# Substitutions in an antibody against a sulfur carrier protein

A loop phenylalanine, set directly beside a glutamate, is the most distinctive residue of this site on the bacterial molybdopterin synthase sulfur carrier subunit. The binder is an antibody Fv, numbered sequentially along each chain. Structures and outcomes are computed rather than measured, with each substitution's effect inferred from how a prediction model rates the interface.

Target: MKIFLKYFSIYRDRFQKEEATRDYPSASSIKEIFLSHFQEGEDVEKFLKYTRFAVNAEFVPIETILNEGDELVFIPPVSGG

Starting design: VH: EVQLVESGGGLVQPGGSLRLSCAASGFTFSSSAMSWVRQAPGKGLEWVSVIYTRGSIHYADSVKGRFTISRHNSKNTLYLQMNSLRAEDTAVYYCARTLLFGLVWGQGTTVTVSS VL: DIVMTQSPSFLSASVGDRVTITCRASQGIYDILAWYQQKPGKAPKLLIYAGSSLQSGVPSRFSGSGSGTEFTLTISSLQPEDFATYYCQQHFGDPPWTFGQGTKLEIK

A model of the two together, with the target as the first chain:
């Protein structure tokens, strides 16, 4: 399943890119895709608590199952100007 | 390369109906949220409706219950069915590709509701 | 609804001037704000998205800044073709996605 990812703010800085295209297993959830961006043993609780998610411009729950060709954006909290 | 071409505007009496169409090309229509936005003569911009790729639909309060947004993904076409039209619905209606951070606009079609 | 307030509503400036237009949101919208240019008889054109990102094909004299509730569009050296009306729009969360009232920019 091909997914288009857009990164901005802290995620653009963390991953050193604005966008990526990645393949995931069919019926992957946003949570599974999001967690795949972190190394084993990383403390991800803060990111999970404060990050919102958008699929094709619609804000959706983290449990949402993605479809082929969906665009996923990780929305961090605003860190100030 | 993104092209959005609206049609179906015209002159209609209050209480009448019109159906607007928007032909889309230059992007993957089935993976894009789509909106209608309108502009009354000499006035600003007002968002009217959105249809998301997963089927969720929203309307502005001013049109709720009178307007129906729909799409045919295989035809790359967005629709707006407008019923019980009022004078205040007079506007240019724009089809728009809805990105998370902004809109990409068509050229508009004019709807005039007048006796 | 999130109310977007632009200032000024009307601006007169000369070619070569630095022009600044401000947009304020009635609540925090992160940086999920767009700026549009509309010339008479034409559809709006996206200039700036996500508060500060320049849309492809838009001249570098246009820039956006701000986050939270206050945002600014700047034209660093005004050109004759920049004569237009400018709108901000919040695109935060669920609709309605609201626009500012517009700023009409005229050249002296």
């Amino acid at each position: 399943m091909k997914i288009f990812l857009k990164y901005f703010s802290i995620y653009r800085d963390r991953f050193q890119k604005e966008e990526a295209t990645r393949d995931y297993p069919s019926a992957s959830s946003i949570k599974e895709i999001f967690l795949s961006h972190f190394q084993e043993g990383e403390d991800v609780e803060k990111f999970l608590k404060y990050t919102r998610f958008a699929v094709n411009a619609e804000f959706v729950p983290i449990e949402t199952i993605l479809n082929e060709g969906d665009e996923l954006v990780f929305i961090p909290p605003v860190s100030g100007g | 390369e993104v092209q959005l071409v609206e049609s179906g505007g015209g002159l209609v009496q209050p209480g009448g109906s019109l159906r607007l169409s928007c032909a889309a090309s230059g992007f993957t229509f089935s993976s894009s949220a789509m909106s209608w936005v309108r502009q009354a003569p000499g006035k600003g911009l007002e968002w009217v409706s959105v249809i998301y790729t997963r089927g969720s639909i929203h309307y502005a309060d001013s049109v709720k219950g009178r307007f129906t947004i729909s799409r045919h993904n295989s035809k790359n076409t967005l629709y707006l069915q407008m019923n019980s039209l009022r004078a205040e619905d007079t506007a240019v209606y724009y089809c728009a590709r809805t990105l998370l951070f902004g809109l990409v606009w068509g050229q508009g079609t004019t709807v005039t509701v007048s006796s | 609804d999130i109310v977007m307030t632009q200032s000024p509503s009307f601006l007169s400036a000369s070619v070569g001037d630095r022009v600044t237009i401000t947009c304020r949101a009635s609540q925090g919208i992160y940086d999920i704000l767009a700026w549009y240019q509309q010339k008479p008889g034409k559809a709006p054109k996206l200039l700036i998205y996500a508060g500060s990102s320049l849309q492809s094909g838009v001249p570098s004299r246009f820039s956006g800044s701000g986050s939270g509730t206050e945002f600014t569009l700047t034209i660093s050296s005004l050109q004759p073709e920049d004569f237009a009306t400018y709108y901000c729009q919040q695109h935060f969360g669920d609709p309605p996605w609201t626009f500012g009232q517009g700023t009409k920019l005229e050249i002296k």

That phenylalanine is target F59. Binder residues are marked heavy or light, and each mutant is made from the running best and compared with it.

## Mutant 1

Q: What does heavy H58->Y do in CDR-H2?

A: It scores level with the starting design, which remains the running best. Neither ring keeps a steady contact with the target. Hydrogen bonds appear elsewhere, from heavy S31 to the target G69 backbone and from heavy S56 to target E58, but bring no net gain.

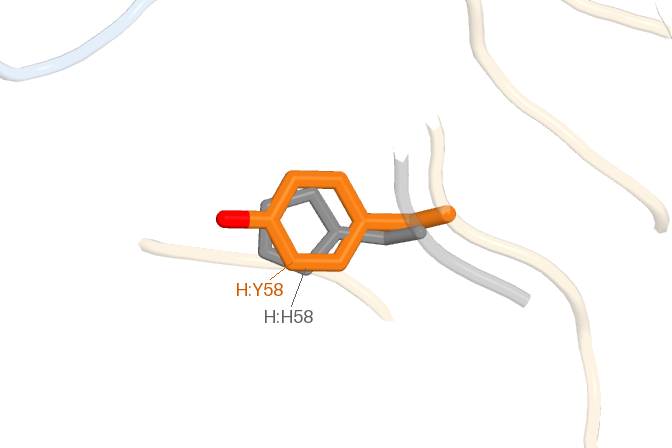
Heavy H58->Y has no target residue near enough to draw; close-ups show old side chains in gray, new ones in orange and target residues in blue. Each close-up shows one of several predicted models, with close polar atoms joined by dashes; the text goes by what most predictions agree on, which may be fewer bonds.

## Mutant 2

Q: How does heavy R54->L, also in CDR-H2, fare?

A: Predicted affinity decreases sharply. The arginine donates a hydrogen bond to the target I65 backbone and forms a salt bridge with target D70. Leucine can do neither, and the mutant cannot be placed reliably on the target. These polar contacts probably help anchor the loop.

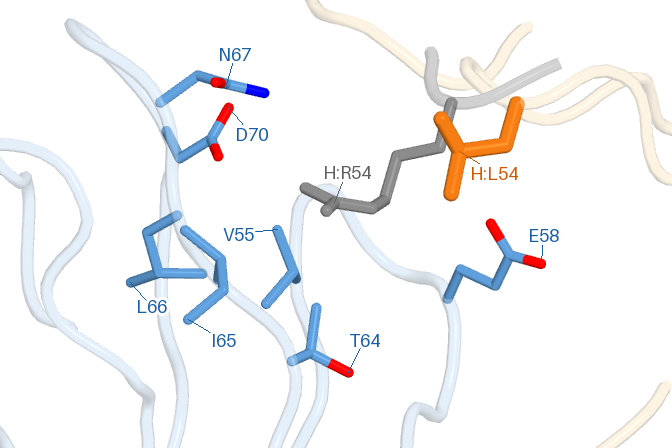
Heavy R54->L is shown with target T64, I65 and D70.

## Mutant 3

Q: What follows from heavy S31->M in CDR-H1?

A: The substitution is computed to be neutral and is not kept. Serine grazes target N56 and G69, whereas the longer methionine rests against target G69 and D70. Heavy S56 also gains a hydrogen bond to target E58. A glycine and an aspartate may offer too little nonpolar surface to reward methionine.

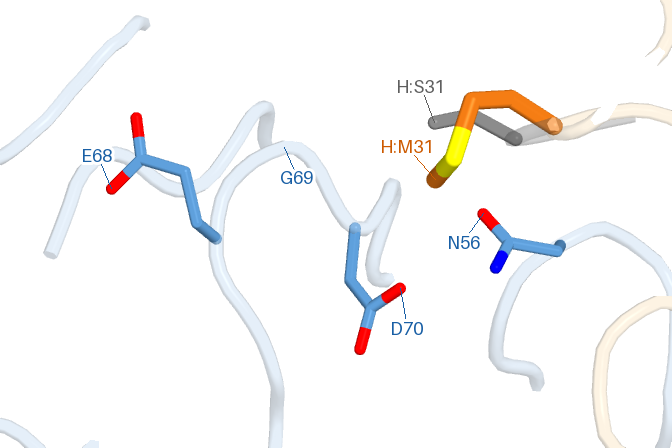
Heavy S31->M is shown with target N56, G69 and D70.

## Mutant 4

Q: What is the effect of heavy Y52->W + heavy R54->I in CDR-H2?

A: The pair scores far below the running best. Heavy Y52 had lain against target E58, with heavy R54 holding target I65 and D70; now no dependable binding position emerges. Given mutant 2, losing arginine could be explanation enough, so tryptophan's own effect is unknown.

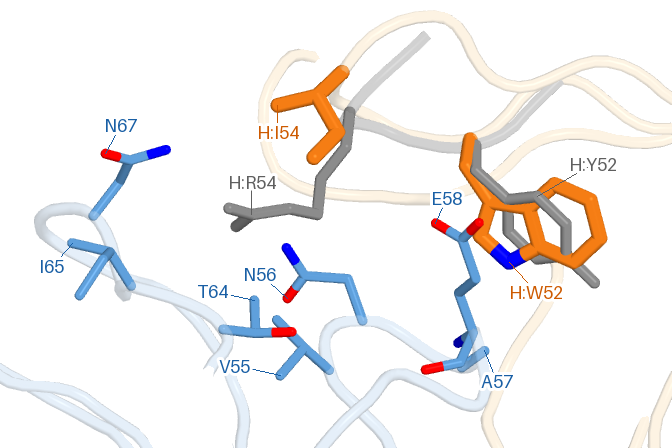
Heavy Y52->W + heavy R54->I is laid onto the earlier design's pose, near target E58, T64 and I65.

## Mutant 5

Q: How does CDR-H3 respond to heavy T98->G + heavy L100->P?

A: This mutant is predicted to weaken binding greatly. Heavy L100 sits among target A54, A57, F59 and V73, a hydrophobic patch suited to leucine. Proline meets target E71 and V73 instead, and glycine loses threonine's faint contact with target A57.

Heavy F101 gains packing against target F59 and I75, and light I32 against target F59, without making up the difference. Poorer filling of the patch is a plausible cause, though both substitutions could also reshape the backbone.

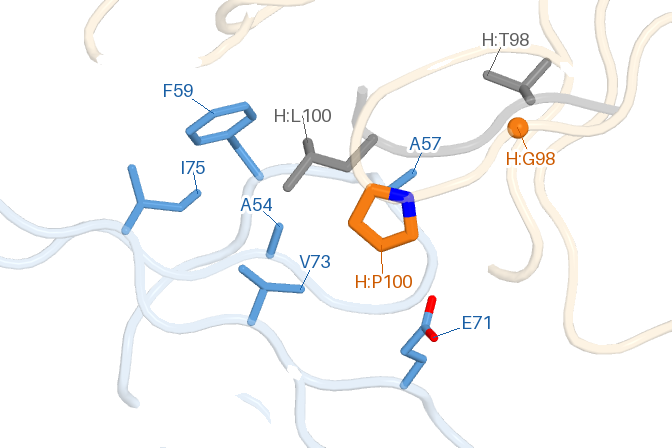
Heavy T98->G + heavy L100->P is shown with target A54, A57, F59, E71 and V73.

## Mutant 6

Q: What comes of light D31->E + light S53->K, in CDR-L1 and CDR-L2?

A: Predicted affinity increases, and both substitutions enter the running best. Light S53 had no lasting contact, but the long, positive lysine reaches target E18 to form a salt bridge. At light 31, aspartate's packing against target F8 gives way to glutamate's glancing contacts with target F8, S9 and R12. Light F92 also settles against target F59. The salt bridge is an appealing explanation, but neither substitution is tested alone.

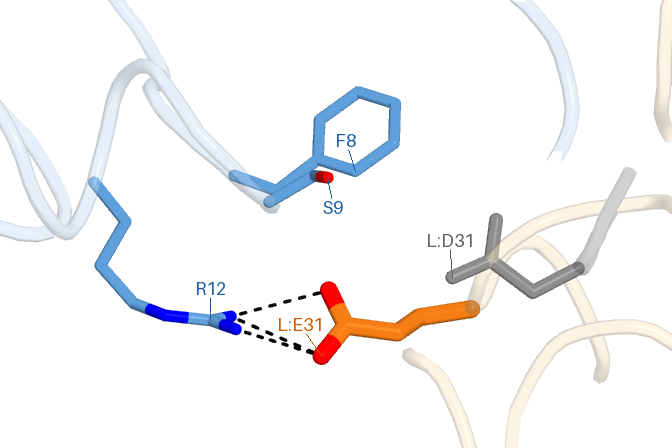
Light D31->E is shown with target F8, S9 and R12.

## Mutant 7

Q: Where does heavy Y52->P + light F92->K, in CDR-H2 and CDR-L3, leave the design?

A: It is computed to be strongly unfavorable. The aromatic rings that lay against target E58 and F59, respectively, are gone, and the antibody's placement becomes uncertain. Proline may distort its loop, while lysine brings charge to a nonpolar contact; either could be responsible.

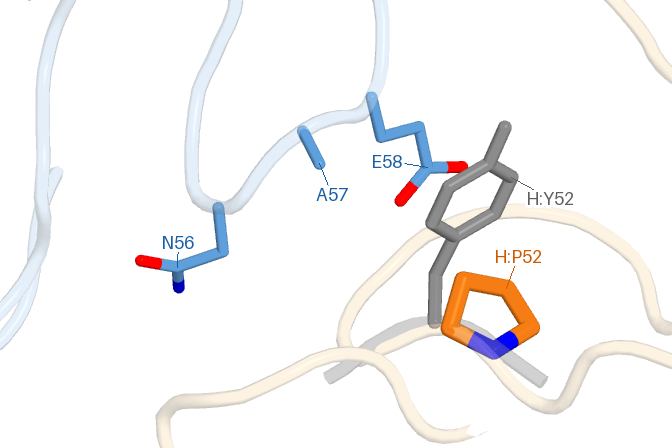
Heavy Y52->P is shown with target N56, A57 and E58.

## Mutant 8

Q: What does light Y30->S do in CDR-L1?

A: It is predicted to strengthen binding and is carried forward. In the preceding design, tyrosine lies against target F8, P76, P77 and V78 and hydrogen-bonds to the P76 backbone. Serine only skims target F8 and V78. The lost contacts do not explain the gain; perhaps a smaller side chain lets neighboring residues seat more comfortably.

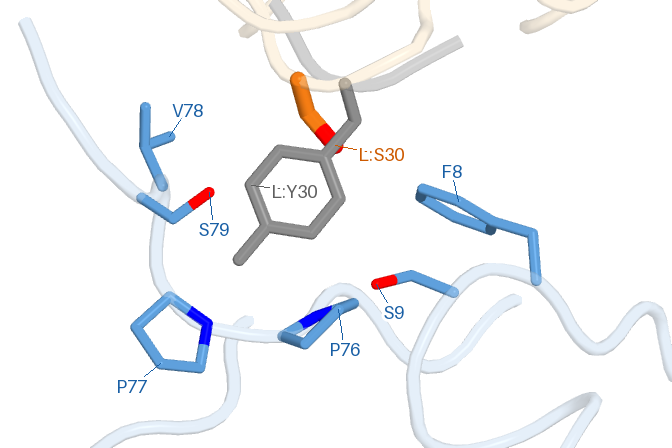
Light Y30->S is shown with target F8, P76, P77 and V78.

## Mutant 9

Q: How does heavy A33->M + heavy Y52->W, in CDR-H1 and CDR-H2, compare?

A: It scores far below the running best. Heavy A33 had just reached target N56, and heavy Y52 rested on target E58. With both enlarged, no convincing complex is predicted. Crowding against this target loop is plausible, but cannot be assigned to either substitution.

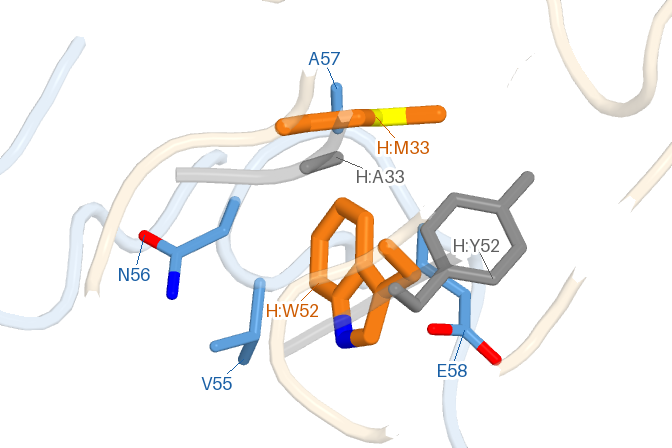
Heavy A33->M + heavy Y52->W is shown with target N56, A57 and E58.

## Mutant 10

Q: What happens with light I29->L + light E31->N in CDR-L1?

A: Predicted affinity hardly moves, so the running best stands. Leucine brushes target V78 just as isoleucine does. Light E31 by now forms a salt bridge with target R12, which neutral asparagine loses, while light S30 gains a hydrogen bond to the target P76 backbone. Either the bridge contributes little or the changes offset each other.

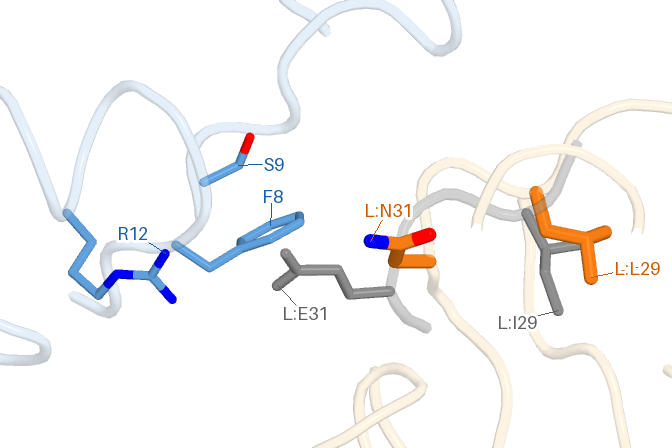
Light I29->L + light E31->N is shown with target F8, S9 and R12.

## Mutant 11

Q: What results from heavy S31->R + light G28->D, in CDR-H1 and CDR-L1?

A: The pair is computed to be neutral and is left behind. Arginine lies against target G69, where serine only grazed target N56, E68 and G69. Aspartate adds a contact with target V78 that glycine lacked. Neither new charge finds a salt-bridge partner, which may be why the added contact counts for little.

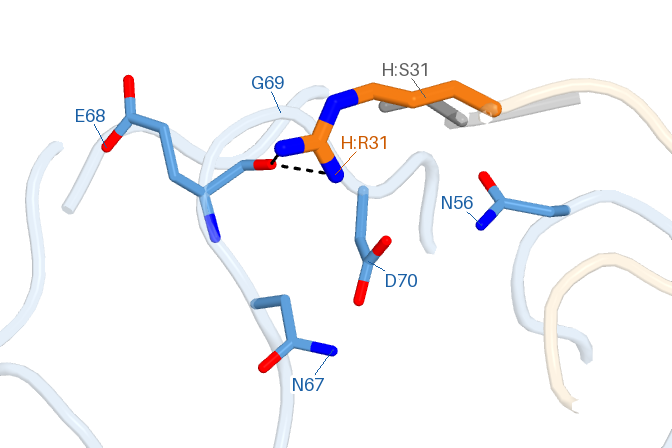
Heavy S31->R is shown with target N56, E68, G69 and D70.

## Mutant 12

Q: How does heavy Y52->R + heavy S56->I fare in CDR-H2?

A: A large decrease in predicted affinity follows. Both original residues meet target E58, tyrosine through packing and serine only faintly. Although arginine could in principle pair with that glutamate, the mutant has no well-defined placement. The flat ring may matter more than a complementary charge, though isoleucine could also be at fault.

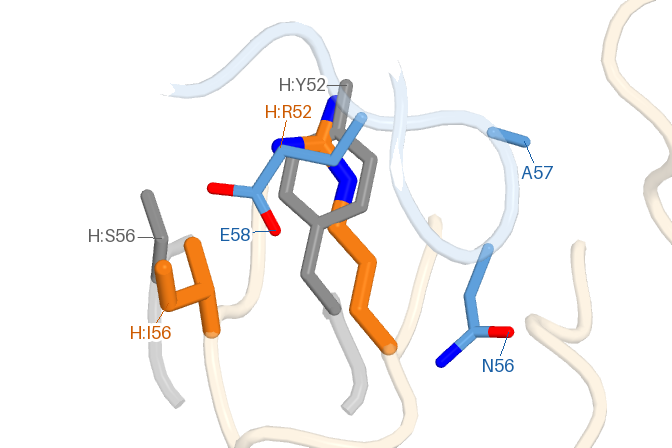
Heavy Y52->R + heavy S56->I is shown with target N56, A57 and E58.

## Mutant 13

Q: What is the effect of heavy R54->V + light I32->T, in CDR-H2 and CDR-L1?

A: It is predicted to weaken binding severely. Here heavy R54 lies along target T64 while bonding to target I65 and D70, and light I32 marginally contacts target F59. The mutant's docking is unreliable. As in mutants 2 and 4, a nonpolar residue cannot replace arginine's polar contacts, although threonine's share is unresolved.

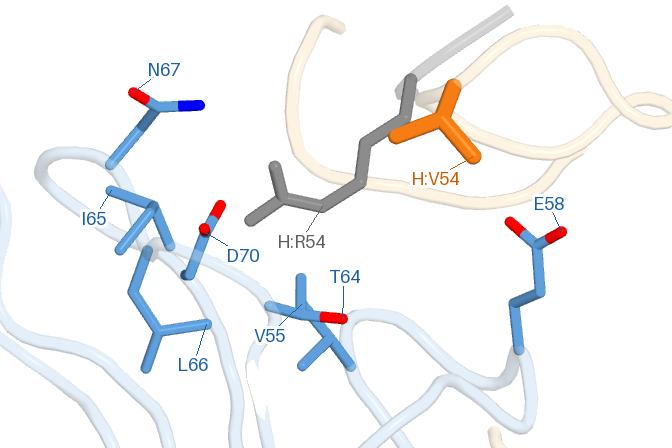
Heavy R54->V is shown with target T64, I65 and D70.

## Mutant 14

Q: What comes of heavy S31->R + heavy T53->F, in CDR-H1 and CDR-H2?

A: The combination is computed to be unfavorable. Arginine replaces serine's faint contacts with a hydrogen bond to the target E68 backbone and a salt bridge to target D70. Phenylalanine keeps threonine's packing against target N56 but, lacking a hydroxyl, loses the hydrogen bond. Since mutant 11 tolerates heavy R31, suspicion falls on heavy F53, without proof.

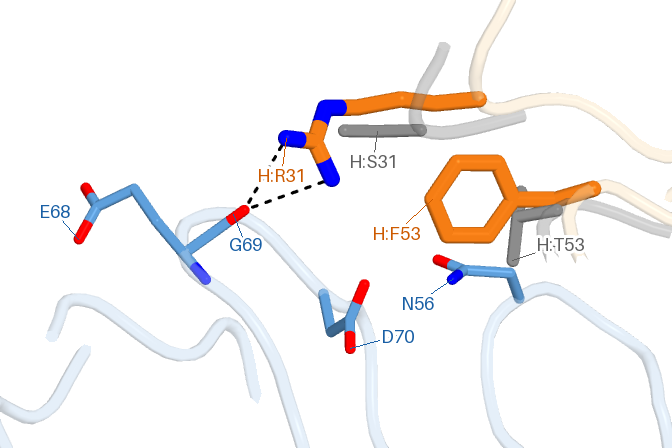
Heavy S31->R + heavy T53->F is shown with target N56, E68 and D70.

## Mutant 15

Q: How does CDR-L3 respond to light H91->Q + light W97->Y?

A: This mutant scores above the running best and replaces it. Histidine grazed target A57 and F59, while glutamine grazes only F59. Tyrosine just reaches target A57, whereas tryptophan had no stable contact. Heavy Y52 also gains packing against target A57. The two smaller side chains may let this target loop fit better between the chains, but the credit belongs to the pair.

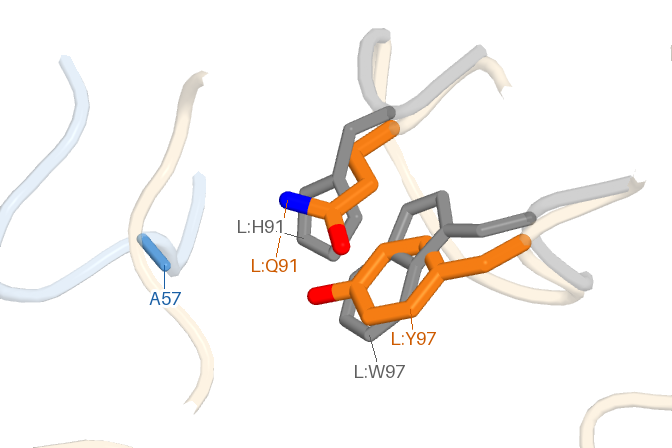
Light H91->Q + light W97->Y is shown with target A57.

## Mutant 16

Q: What does light F92->Y do in CDR-L3?

A: Predicted affinity is essentially unchanged, and phenylalanine stays. Both rings lie against target F59 and V78. The added hydroxyl gains no hydrogen bond to the target, suggesting that the shared ring does the work.

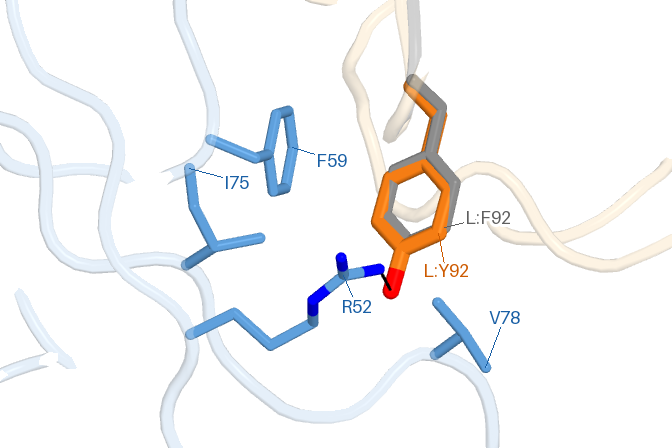
Light F92->Y is shown with target R52, F59, I75 and V78.

## Mutant 17

Q: What follows from heavy S31->R + light D94->L, in CDR-H1 and CDR-L3?

A: It scores about even with the running best and is not adopted. Arginine again trades serine's faint contacts for packing against target G69, and neither residue at light 94 engages the target steadily. Heavy R54 loses its packing against target T64, so that contact may be dispensable.

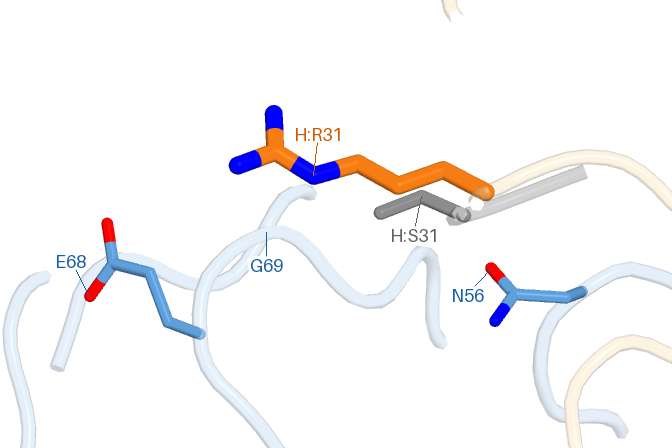
Heavy S31->R is shown with target N56, E68 and G69.

## Mutant 18

Q: How does heavy R54->E fare in CDR-H2?

A: The charge reversal is computed to be highly unfavorable. In the running best, arginine lies along target T64 and hydrogen-bonds to the target I65 backbone, though its salt bridge to target D70 is no longer seen. Glutamate cannot donate that hydrogen bond and may be repelled by nearby target E58. No trustworthy arrangement of the complex emerges.

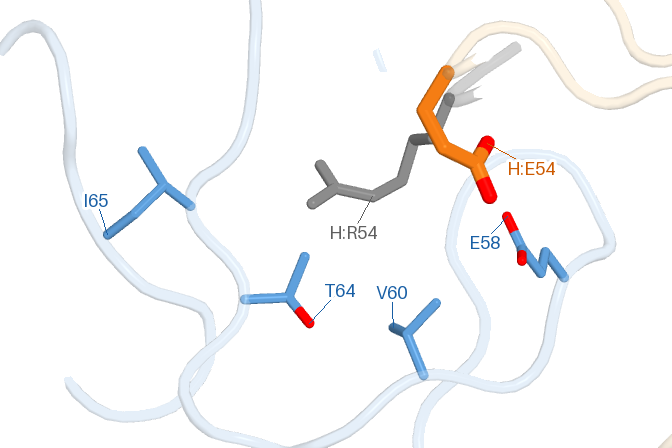
Heavy R54->E is laid onto the earlier design's pose, near target E58, T64 and I65.

## The resulting design

The overall best is mutant 15, which scores far above the start. It carries light Y30->S + light D31->E + light S53->K + light H91->Q + light W97->Y. The heavy chain is unchanged, and the interface is predicted with confidence.

Final design: VH: EVQLVESGGGLVQPGGSLRLSCAASGFTFSSSAMSWVRQAPGKGLEWVSVIYTRGSIHYADSVKGRFTISRHNSKNTLYLQMNSLRAEDTAVYYCARTLLFGLVWGQGTTVTVSS VL: DIVMTQSPSFLSASVGDRVTITCRASQGISEILAWYQQKPGKAPKLLIYAGSKLQSGVPSRFSGSGSGTEFTLTISSLQPEDFATYYCQQQFGDPPYTFGQGTKLEIK

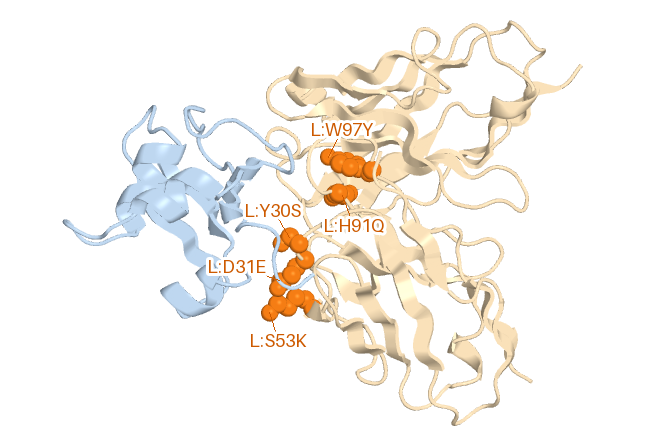
The whole final complex shows the target in pale blue and the binder in pale orange, with side chains that differ from the start as orange spheres.

## What this target wants from a binder

The predictions favor a hydrophobic center. Heavy L100 covers target A54, A57, F59 and V73, heavy F101 meets target F8 and V73, and light I32 meets target F8 and I75. An aromatic ring at light 92, either phenylalanine or tyrosine, suits target F59 and V78.

Beside that center, they favor keeping CDR-H2's contacts. The clearest case is arginine at heavy 54, donating a hydrogen bond to the target I65 backbone. Tyrosine at heavy 52 against target A57 and E58, and a small hydrogen-bonding residue at heavy 53 for target N56, also appear preferred, though both are changed only in pairs.

On the light chain, the predictions favor a small serine at 30, Q91 together with Y97, and E31 together with K53. The latter two form salt bridges with target R12 and E18, respectively, although the R12 bridge may be dispensable and light K53 sits close to that arginine's like charge.

The predictions disfavor nonpolar or acidic replacements at heavy 54, combined extra bulk at heavy 33 and 52, and glycine with proline at heavy 98 and 100. Longer side chains at heavy 31 add contacts without an evident predicted benefit, so extra contact alone is a poor reason to choose a substitution here.